# A nanobody against a YlxR family protein

The surface this nanobody covers, on a YlxR family protein from the Terrabacteria group, has two parts. One is a helical face that mixes acidic and nonpolar side chains, and the other is a stretch of strand with its adjoining loops. Nothing here has been tested at the bench, so every structure and every change in binding is a computed prediction.

Target sequence: MTRKKHKPQRTCIVCRETQDKRALIRVVRTPEGRIIIDPTGKANGRGAYLCHQQSCWQKGLQKKLLANALKITPSAEDVVALQEYLDTKLAEV

Starting nanobody: EVQLLESGGGLVQAGDSLRLSCAASGRTSSINLMGWFRQAPGKEREFVAAIRLSNGGTYYADSVKGRFTISRDNAKNTVYLQMNSLKPEDTAIYYCAAIFYEYSEQQNGFGPTIYWGQGTQVTVSS

A model of the two together, with the target as the first chain:
């Protein structure tokens, strides 16, 4: 029996693989223009999804890929904070 | 909260070295990352270097790789930036930053909280 339709799927902006959205890291631009990590799917704003692989989030944090997906150029401090968070949570997600 | 105190800036000649220090006080056990940003006149603040306090992992901007080294002394809650082979384009105010990545109930997500030092001037003459 195949997967039921009500399991939402999302595509990683880097490798273009489609998976259950709970298997991906959601990065969100909030209405206030901040960049956050949204583990519950509840954060308001434009979202982009990344695999839990170092190669995907490192490439996705390049300004062009993430900026295009979120329609914003993140601040230098937000990029560094996202990189550190993702690097430290590699084994947990 | 966290207070940051920078020191070590100054006026030097191209090719010289300087060492910046940043001491953290207050709620320091929760800091994820400490590092340095810089801002030259008329430019946006840019990343320089950072170190993860848990394991010593480092990040460097491409413009300073091979010339700058960030290090830490966890016993003193202090990070250092050793700046070698300084160039006039390194002239800037250098700001220490302490970065927490905390869950925000208001935002329903993990966002950064960043504390900044007052800045220390580095001037490199030709």
């Amino acid at each position: 029996m195949t997967r039921k339709k009500h399991k939402p799927q999302r595509t990683c902006i880097v490798c273009r693989e489609t998976q259950d959205k709970r298997a991906l890291i959601r990065v969100v631009r909030t209405p206030e223009g901040r960049i956050i990590i949204d583990p519950t799917g509840k954060a308001n704003g434009r979202g982009a999804y990344l695999c839990h692989q170092q190669s995907c989030w490192q490439k996705g944090l390049q300004k062009k890929l993430l900026a295009n997906a979120l329609k914003i150029t993140p601040s230098a401090e937000d990029v560094v904070a996202l990189q550190e968070y993702l690097d430290t949570k590699l084994a947990e997600v | 909260e966290v207070q940051l105190l920078e020191s070590g800036g100054g006026l030097v000649q191209a090719g010289d070295s300087l060492r910046l220090s940043c001491a953290a006080s207050g709620r320091t056990s929760s800091i994820n990352l400490m590092g340095w940003f810089r801002q030259a006149p008329g430019k946006e603040r840019e990343f320089v270097a950072a170190i993860r306090l848990s394991n010593g992992g480092t990040y460097y901007a491409d413009s300073v790789k091979g010339r700058f080294t960030i290090s830490r002394d966890n016993a003193k809650n202090t990070v250092y930036l050793q700046m070698n082979s300084l160039k006039p384009e390194d002239t800037a105010i250098y700001y220490c930053a302490a970065i927490f990545y905390e869950y925000s109930e208001q935002q329903n997500g993990f966002g950064p909280t960043i504390y900044w030092g007052q800045g220390t001037q580095v001037t490199v003459s030709s």

Residues are numbered sequentially along each chain, without an antibody numbering scheme. At the start, the binder's CDR1, CDR2 and framework lie against the helical face, where its Arg52 forms a salt bridge with target Glu84. CDR3 reaches across both parts of the site. Each mutant is made from, and compared with, the best design so far, called the parent sequence.

Mutant 1. Y103F+F110D is predicted to bind far worse, and no reliable complex emerges. In the parent's CDR3, Tyr103 only grazes the target, whereas Phe110 rests against target Pro39 and Tyr85 and makes a backbone hydrogen bond with target Ile37. Placing a charged aspartate among these largely nonpolar groups is the likelier problem, although the edits are not tested separately.

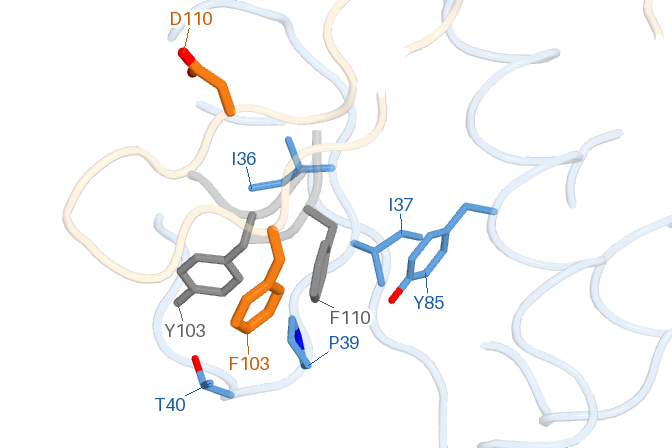
F110D and Y103F, overlaid on the parent's pose near target Ile37, Pro39 and Tyr85, with old side chains gray, new ones orange and target residues blue. Throughout, dashed lines are the polar contacts of just the one model drawn; the discussion ignores those that don't recur across predictions.

Mutant 2. Y101W+Y103W+F110Y is predicted to bind better and becomes the parent sequence. In CDR3, Trp101 keeps the tyrosine's contacts with target Ile37, Ala81 and Tyr85 and also reaches Leu82. Binder Trp103 settles against target Pro39, and Tyr110 preserves the phenylalanine's interactions, while Asn108 loses touch with target Ala43. The larger rings may bury more nonpolar surface, but no single edit can be credited.

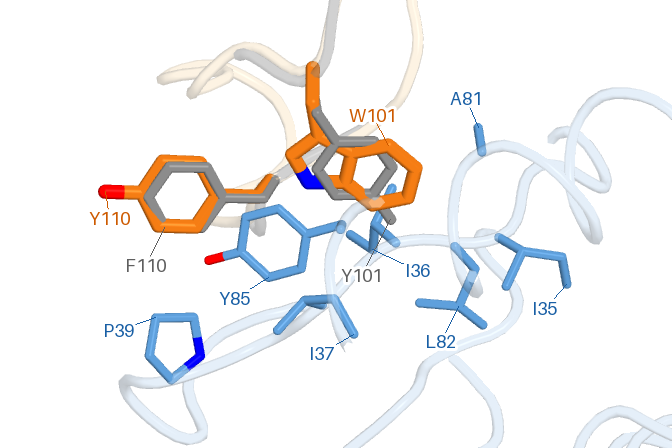
Y101W and F110Y beside target Ile37, Pro39, Ala81, Leu82 and Tyr85.

Mutant 3. W101F+Y110V is predicted to be neutral, so the parent stays. Binder Phe101 gives up target Ile37 and Leu82 but meets Glu84. Binder Val110 loses target Pro39 yet keeps Tyr85 and the backbone bond to Ile37. In CDR2, Tyr59 gains a hydrogen bond to target Glu84 as Arg52 loses one to target Thr88. Neither edited position appears to need so large a ring.

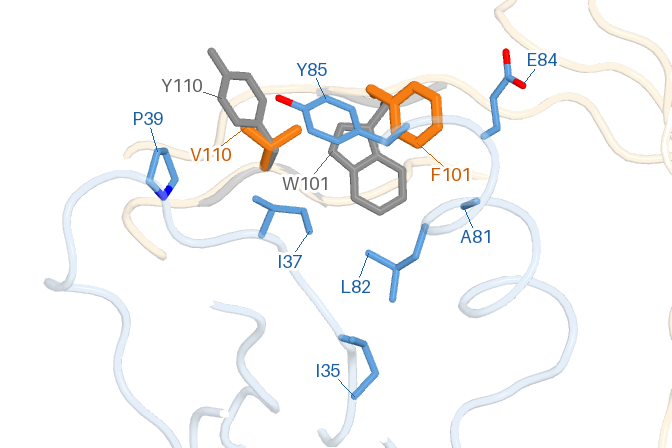
W101F and Y110V near target Ile37, Pro39, Ala81, Glu84 and Tyr85.

Mutant 4. The calculation favors W101I+E102R, and both edits are carried forward. Binder Ile101 trades target Ile37 and Leu82 for Glu84 while keeping Ala81 and Tyr85. Binder Tyr59 gains a hydrogen bond to target Glu84, and Asn108 regains target Ala43, although Ile99 eases away from target Ala81. Neither the old glutamate nor the new arginine at binder position 102 touches the target consistently. The charge reversal might suit the acidic helical face from a distance, but its share of the gain is unknown.

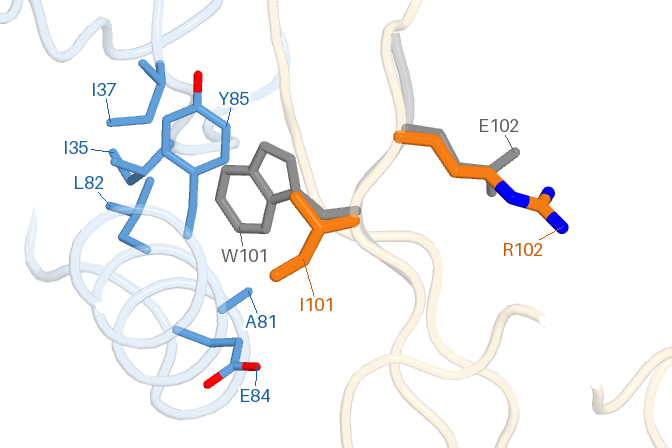
W101I and E102R, with target Ile37, Ala81, Leu82, Glu84 and Tyr85.

Mutant 5. L33W+P112R is predicted to be severely deleterious, leaving no dependable model of the complex. In the parent, CDR1's Leu33 leans on target Glu84, while CDR3's Pro112 sits against target Asp78 and Ala81 and hydrogen-bonds through its backbone to target Arg34. Both replacements are much larger and may not fit, and the new arginine could also be repelled by target Arg34.

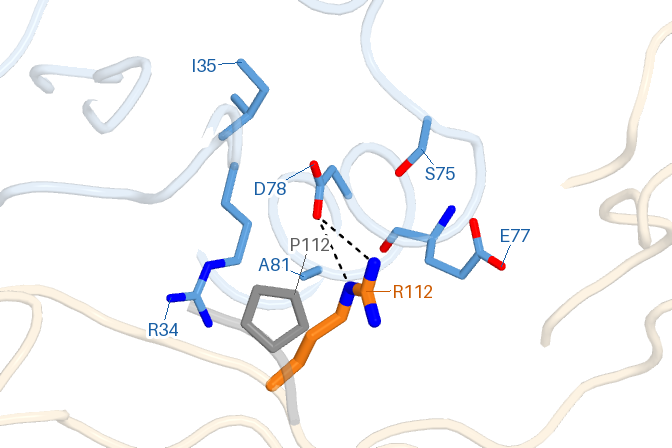
P112R near target Arg34, Glu77, Asp78 and Ala81.

Mutant 6. I101P+N108G is strongly disfavored by the calculation, which cannot place the binder with any certainty. The edits remove the CDR3 isoleucine lying against target Ala81, Glu84 and Tyr85, and the asparagine touching target Lys42 and Ala43. Proline restricts the backbone and glycine loosens it, so either could change the loop's shape.

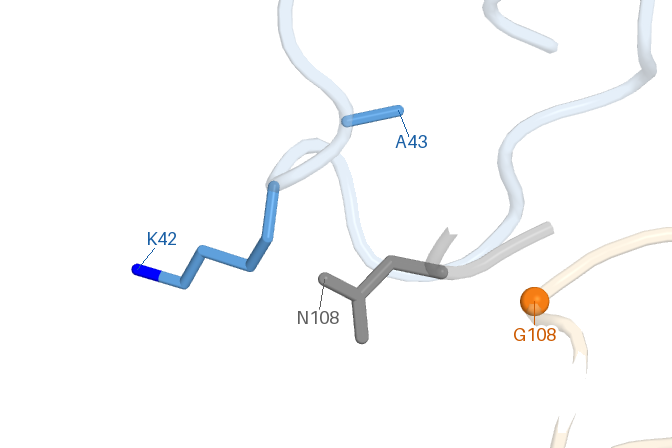
N108G beside target Lys42 and Ala43.

Mutant 7. Y59V+Y110P+P112V is predicted to bind much worse, with no convincing bound arrangement. Valine cannot make the hydrogen bonds from binder Tyr59 to target Glu84 and Asp87, and at binder position 112 it brings a branched side chain close to target Asp78. Proline has no backbone NH, which may break the pairing of binder position 110 with target Ile37. Any of these could contribute.

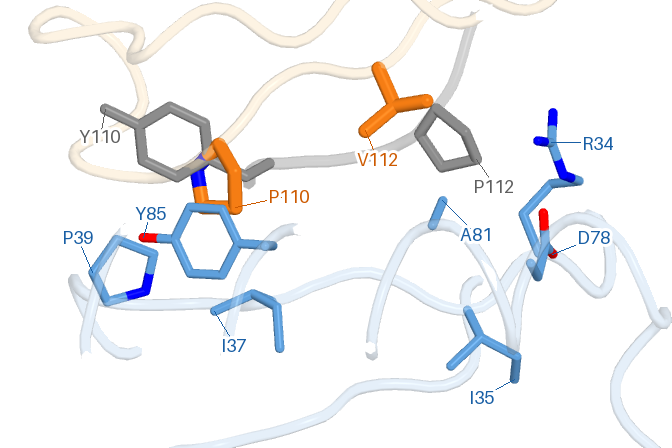
Y110P and P112V, overlaid on the parent's pose near target Arg34, Ile37, Asp78 and Tyr85.

Mutant 8. For L33R+R52Y+I101N, the predicted effect is highly deleterious, and the binder's position becomes uncertain. All three original side chains touch target Glu84. Tyrosine cannot reproduce the salt bridge from binder Arg52, and two nonpolar side chains become charged or polar. A new arginine at binder position 33 apparently does not make up for these losses.

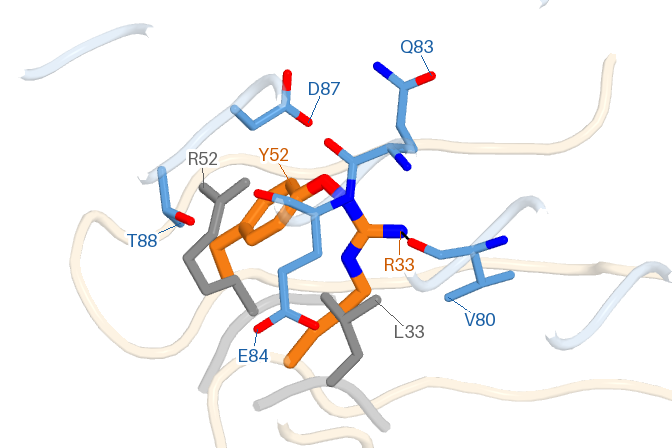
R52Y and L33R near target Val80, Glu84, Asp87 and Thr88.

Mutant 9. L33M+R52V is predicted to bind far worse, though the complex is still well defined. Binder Met33 keeps target Glu84 and adds Val80. Binder Val52 still touches Glu84, but the salt bridge and the contact with target Thr88 are gone. Glu84 also loses its hydrogen bond from binder Tyr59 and its contact with binder Ile101. This suggests that the arginine helps organize the binder around that glutamate, although the methionine may share the blame.

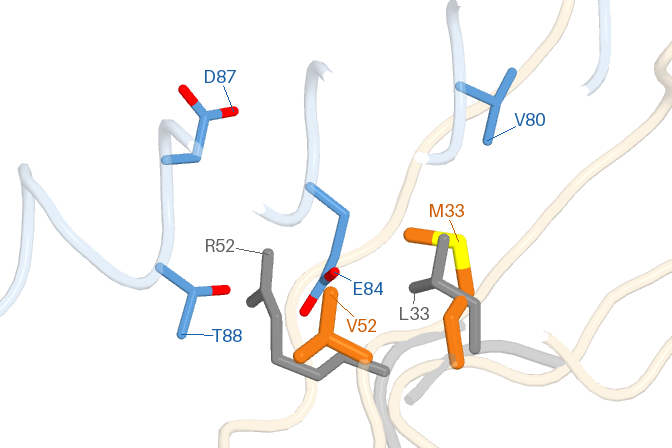
R52V and L33M beside target Val80, Glu84, Asp87 and Thr88.

Mutant 10. The calculation disfavors I99L+G109S. Both CDR3 positions only brush the target in the parent. Now Leu99 presses against target Ala81, and Ser109 against target Ile36 and Asp38. However, binder Asn108 loses target Ala43, and binder Pro112 loses target Asp78. Filling small gaps may displace the rest of the loop, so a new contact is not automatically a gain.

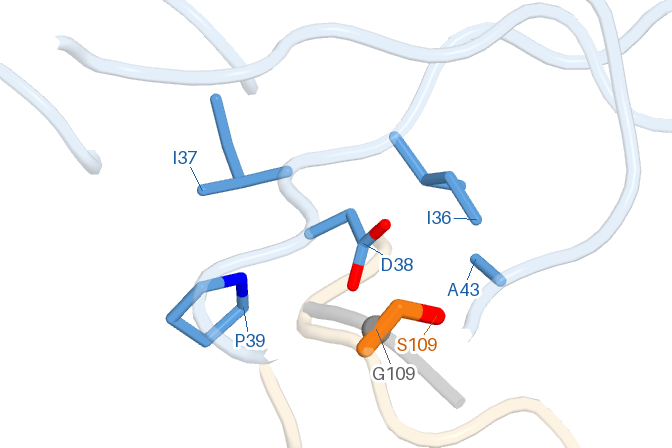
G109S near target Ile36, Ile37 and Asp38.

Mutant 11. L33R+Y59R+I114H is predicted to bind much worse and yields no trustworthy complex. In the parent, binder Leu33 and Tyr59 meet target Glu84, and binder Ile114 touches target Glu77. Arginines might seem natural partners for this acidic face, but charge alone probably cannot replace the fit of the leucine and tyrosine. The histidine's effect is unresolved.

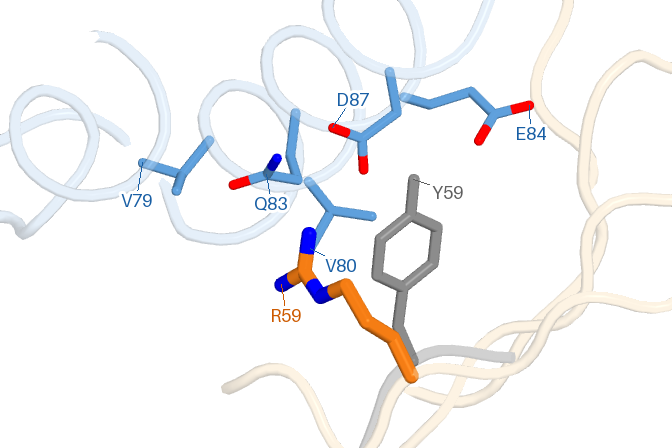
Y59R, overlaid on the parent's pose near target Gln83, Glu84 and Asp87.

Mutant 12. L33Y+I99P is heavily disfavored by the calculation, and no clear binding geometry remains. Tyrosine may crowd the place where binder Leu33 meets target Glu84. Binder Ile99 makes only glancing contact with target Val80 and Ala81, so any harm from the proline would more likely come from distorting the base of CDR3.

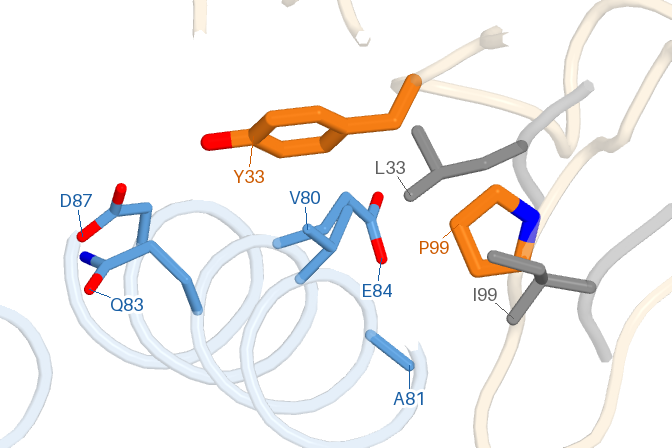
L33Y and I99P near target Val80, Ala81 and Glu84.

Mutant 13. Y59A+I114E is predicted to be deleterious. Binder Ala59 loses the tyrosine's contacts with target Gln83, Glu84 and Asp87. Binder Glu114 forms a salt bridge with target Arg34 but sits near the like charges of target Glu77 and Asp78, and a salt bridge from framework Arg45 to Glu77 disappears. Lost hydrogen bonds and added repulsion plausibly outweigh the new ion pair.

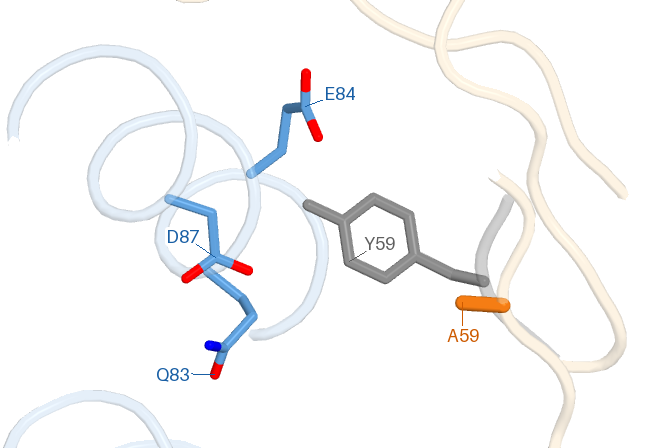
Y59A beside target Gln83, Glu84 and Asp87.

Mutant 14. Q107Y+N108G is predicted to bind about as well as the parent, which is retained. Binder Tyr107 keeps the glutamine's contacts with target Thr30 and Ile36 and adds a hydrogen bond to target Glu32, while Gly108 gives up target Lys42 and Ala43. The effects may cancel, or both may be small. Since glycine is tolerated here, I101P becomes the stronger suspect in mutant 6.

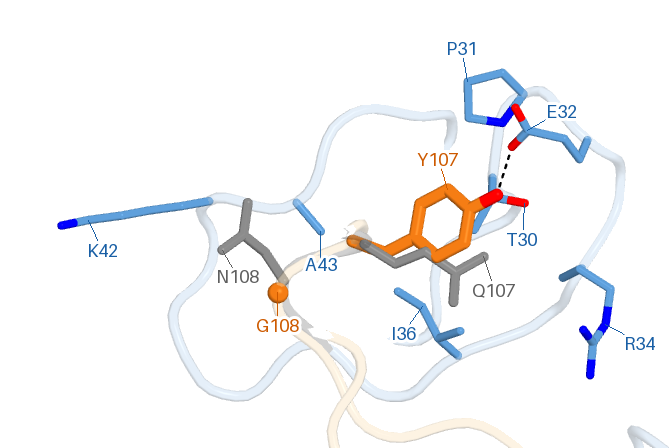
Q107Y and N108G near target Thr30, Glu32, Ile36, Lys42 and Ala43.

Mutant 15. L33N+Y59M is predicted to bind far worse. Binder Asn33 still touches target Glu84, but Met59 merely skims target Gln83 and makes none of the tyrosine's hydrogen bonds. Binder Arg52 leaves target Thr88 and gains a salt bridge to target Asp87. That pairing seems a poor exchange for the tyrosine's ring and hydroxyl, though losing the leucine may matter too.

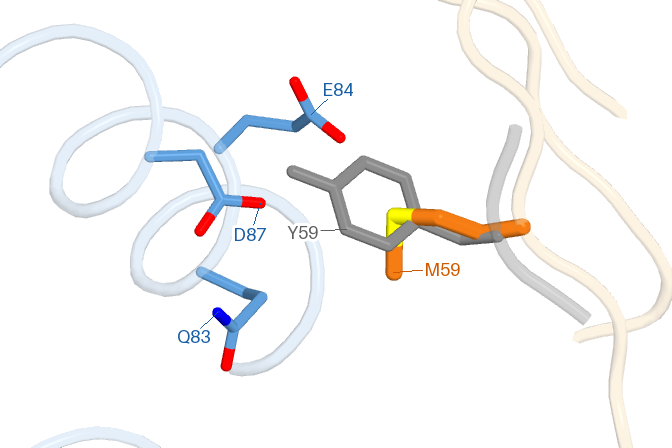
Y59M beside target Gln83, Glu84 and Asp87.

Mutant 16. The calculation strongly disfavors L33Y+G109I and finds no secure placement for the binder. Tyrosine again replaces the leucine beside target Glu84, while isoleucine takes the place of a glycine lying close to target Ile36 and Ile37. Crowding at either spot is plausible, especially as even serine at binder position 109 accompanied a predicted loss.

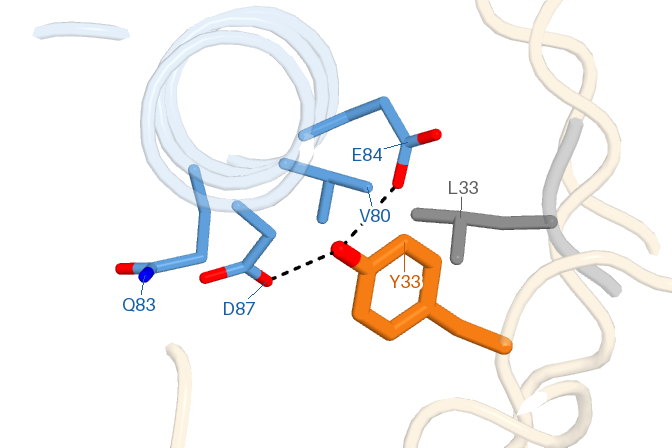
L33Y near target Val80, Gln83, Glu84 and Asp87.

Mutant 17. P112S+I114T is predicted to be beneficial and becomes the parent sequence. Binder Ser112 keeps the backbone hydrogen bond to target Arg34 and exchanges the proline's contacts with target Asp78 and Ala81 for a hydrogen bond to Asp78. Binder Thr114 still touches target Glu77, although the salt bridge from framework Arg45 is lost. Small, uncharged hydroxyl side chains seem to suit this acidic patch, but the two edits are only tested together.

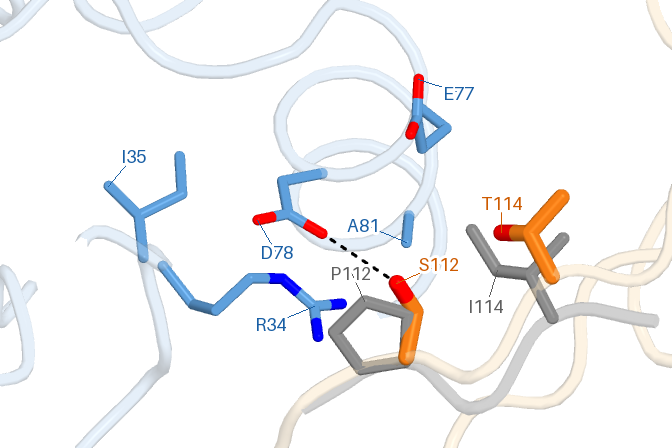
P112S and I114T near target Arg34, Glu77, Asp78 and Ala81.

The best design overall is mutant 17, which differs from the start by Y101I+E102R+Y103W+F110Y+P112S+I114T, all in CDR3. It is predicted to bind far better than the starting nanobody, and its interface is modelled with confidence.

Final nanobody: EVQLLESGGGLVQAGDSLRLSCAASGRTSSINLMGWFRQAPGKEREFVAAIRLSNGGTYYADSVKGRFTISRDNAKNTVYLQMNSLKPEDTAIYYCAAIFIRWSEQQNGYGSTTYWGQGTQVTVSS

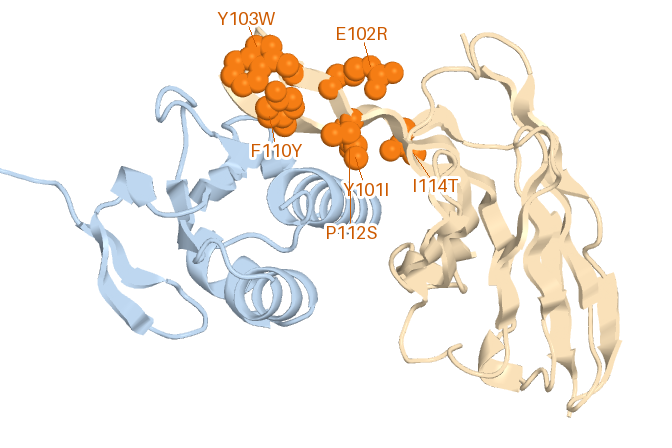
The whole final complex, with the target pale blue, the binder pale orange and the side chains that differ from the start as orange spheres.

What does this target want from a binder? Around target Glu84 and Asp87, the predictions favor keeping the binder's Leu33, the salt bridge from Arg52 and the hydrogen bonds from Tyr59. Every mutant that alters one of these is predicted to bind worse, though always with other edits present. Framework Phe37, Phe47 and Trp116, never varied, cover target Ala76, Glu77 and Val80.

In CDR3, the predictions favor a hydrophobic side chain at 101 against target Ala81 and Tyr85, where isoleucine is large enough. Position 110 suits an aromatic or nonpolar residue that preserves the backbone bond to target Ile37. The favored combinations also include Arg102, Trp103 against target Pro39, and small hydroxyl side chains at 112 and 114 facing target Asp78 and Glu77. Binder positions 107 and 108 appear more forgiving.

The calculations argue against proline at binder positions 99, 101 and 110, added bulk at 33, 109 and 112, and acidic side chains at 110 and 114.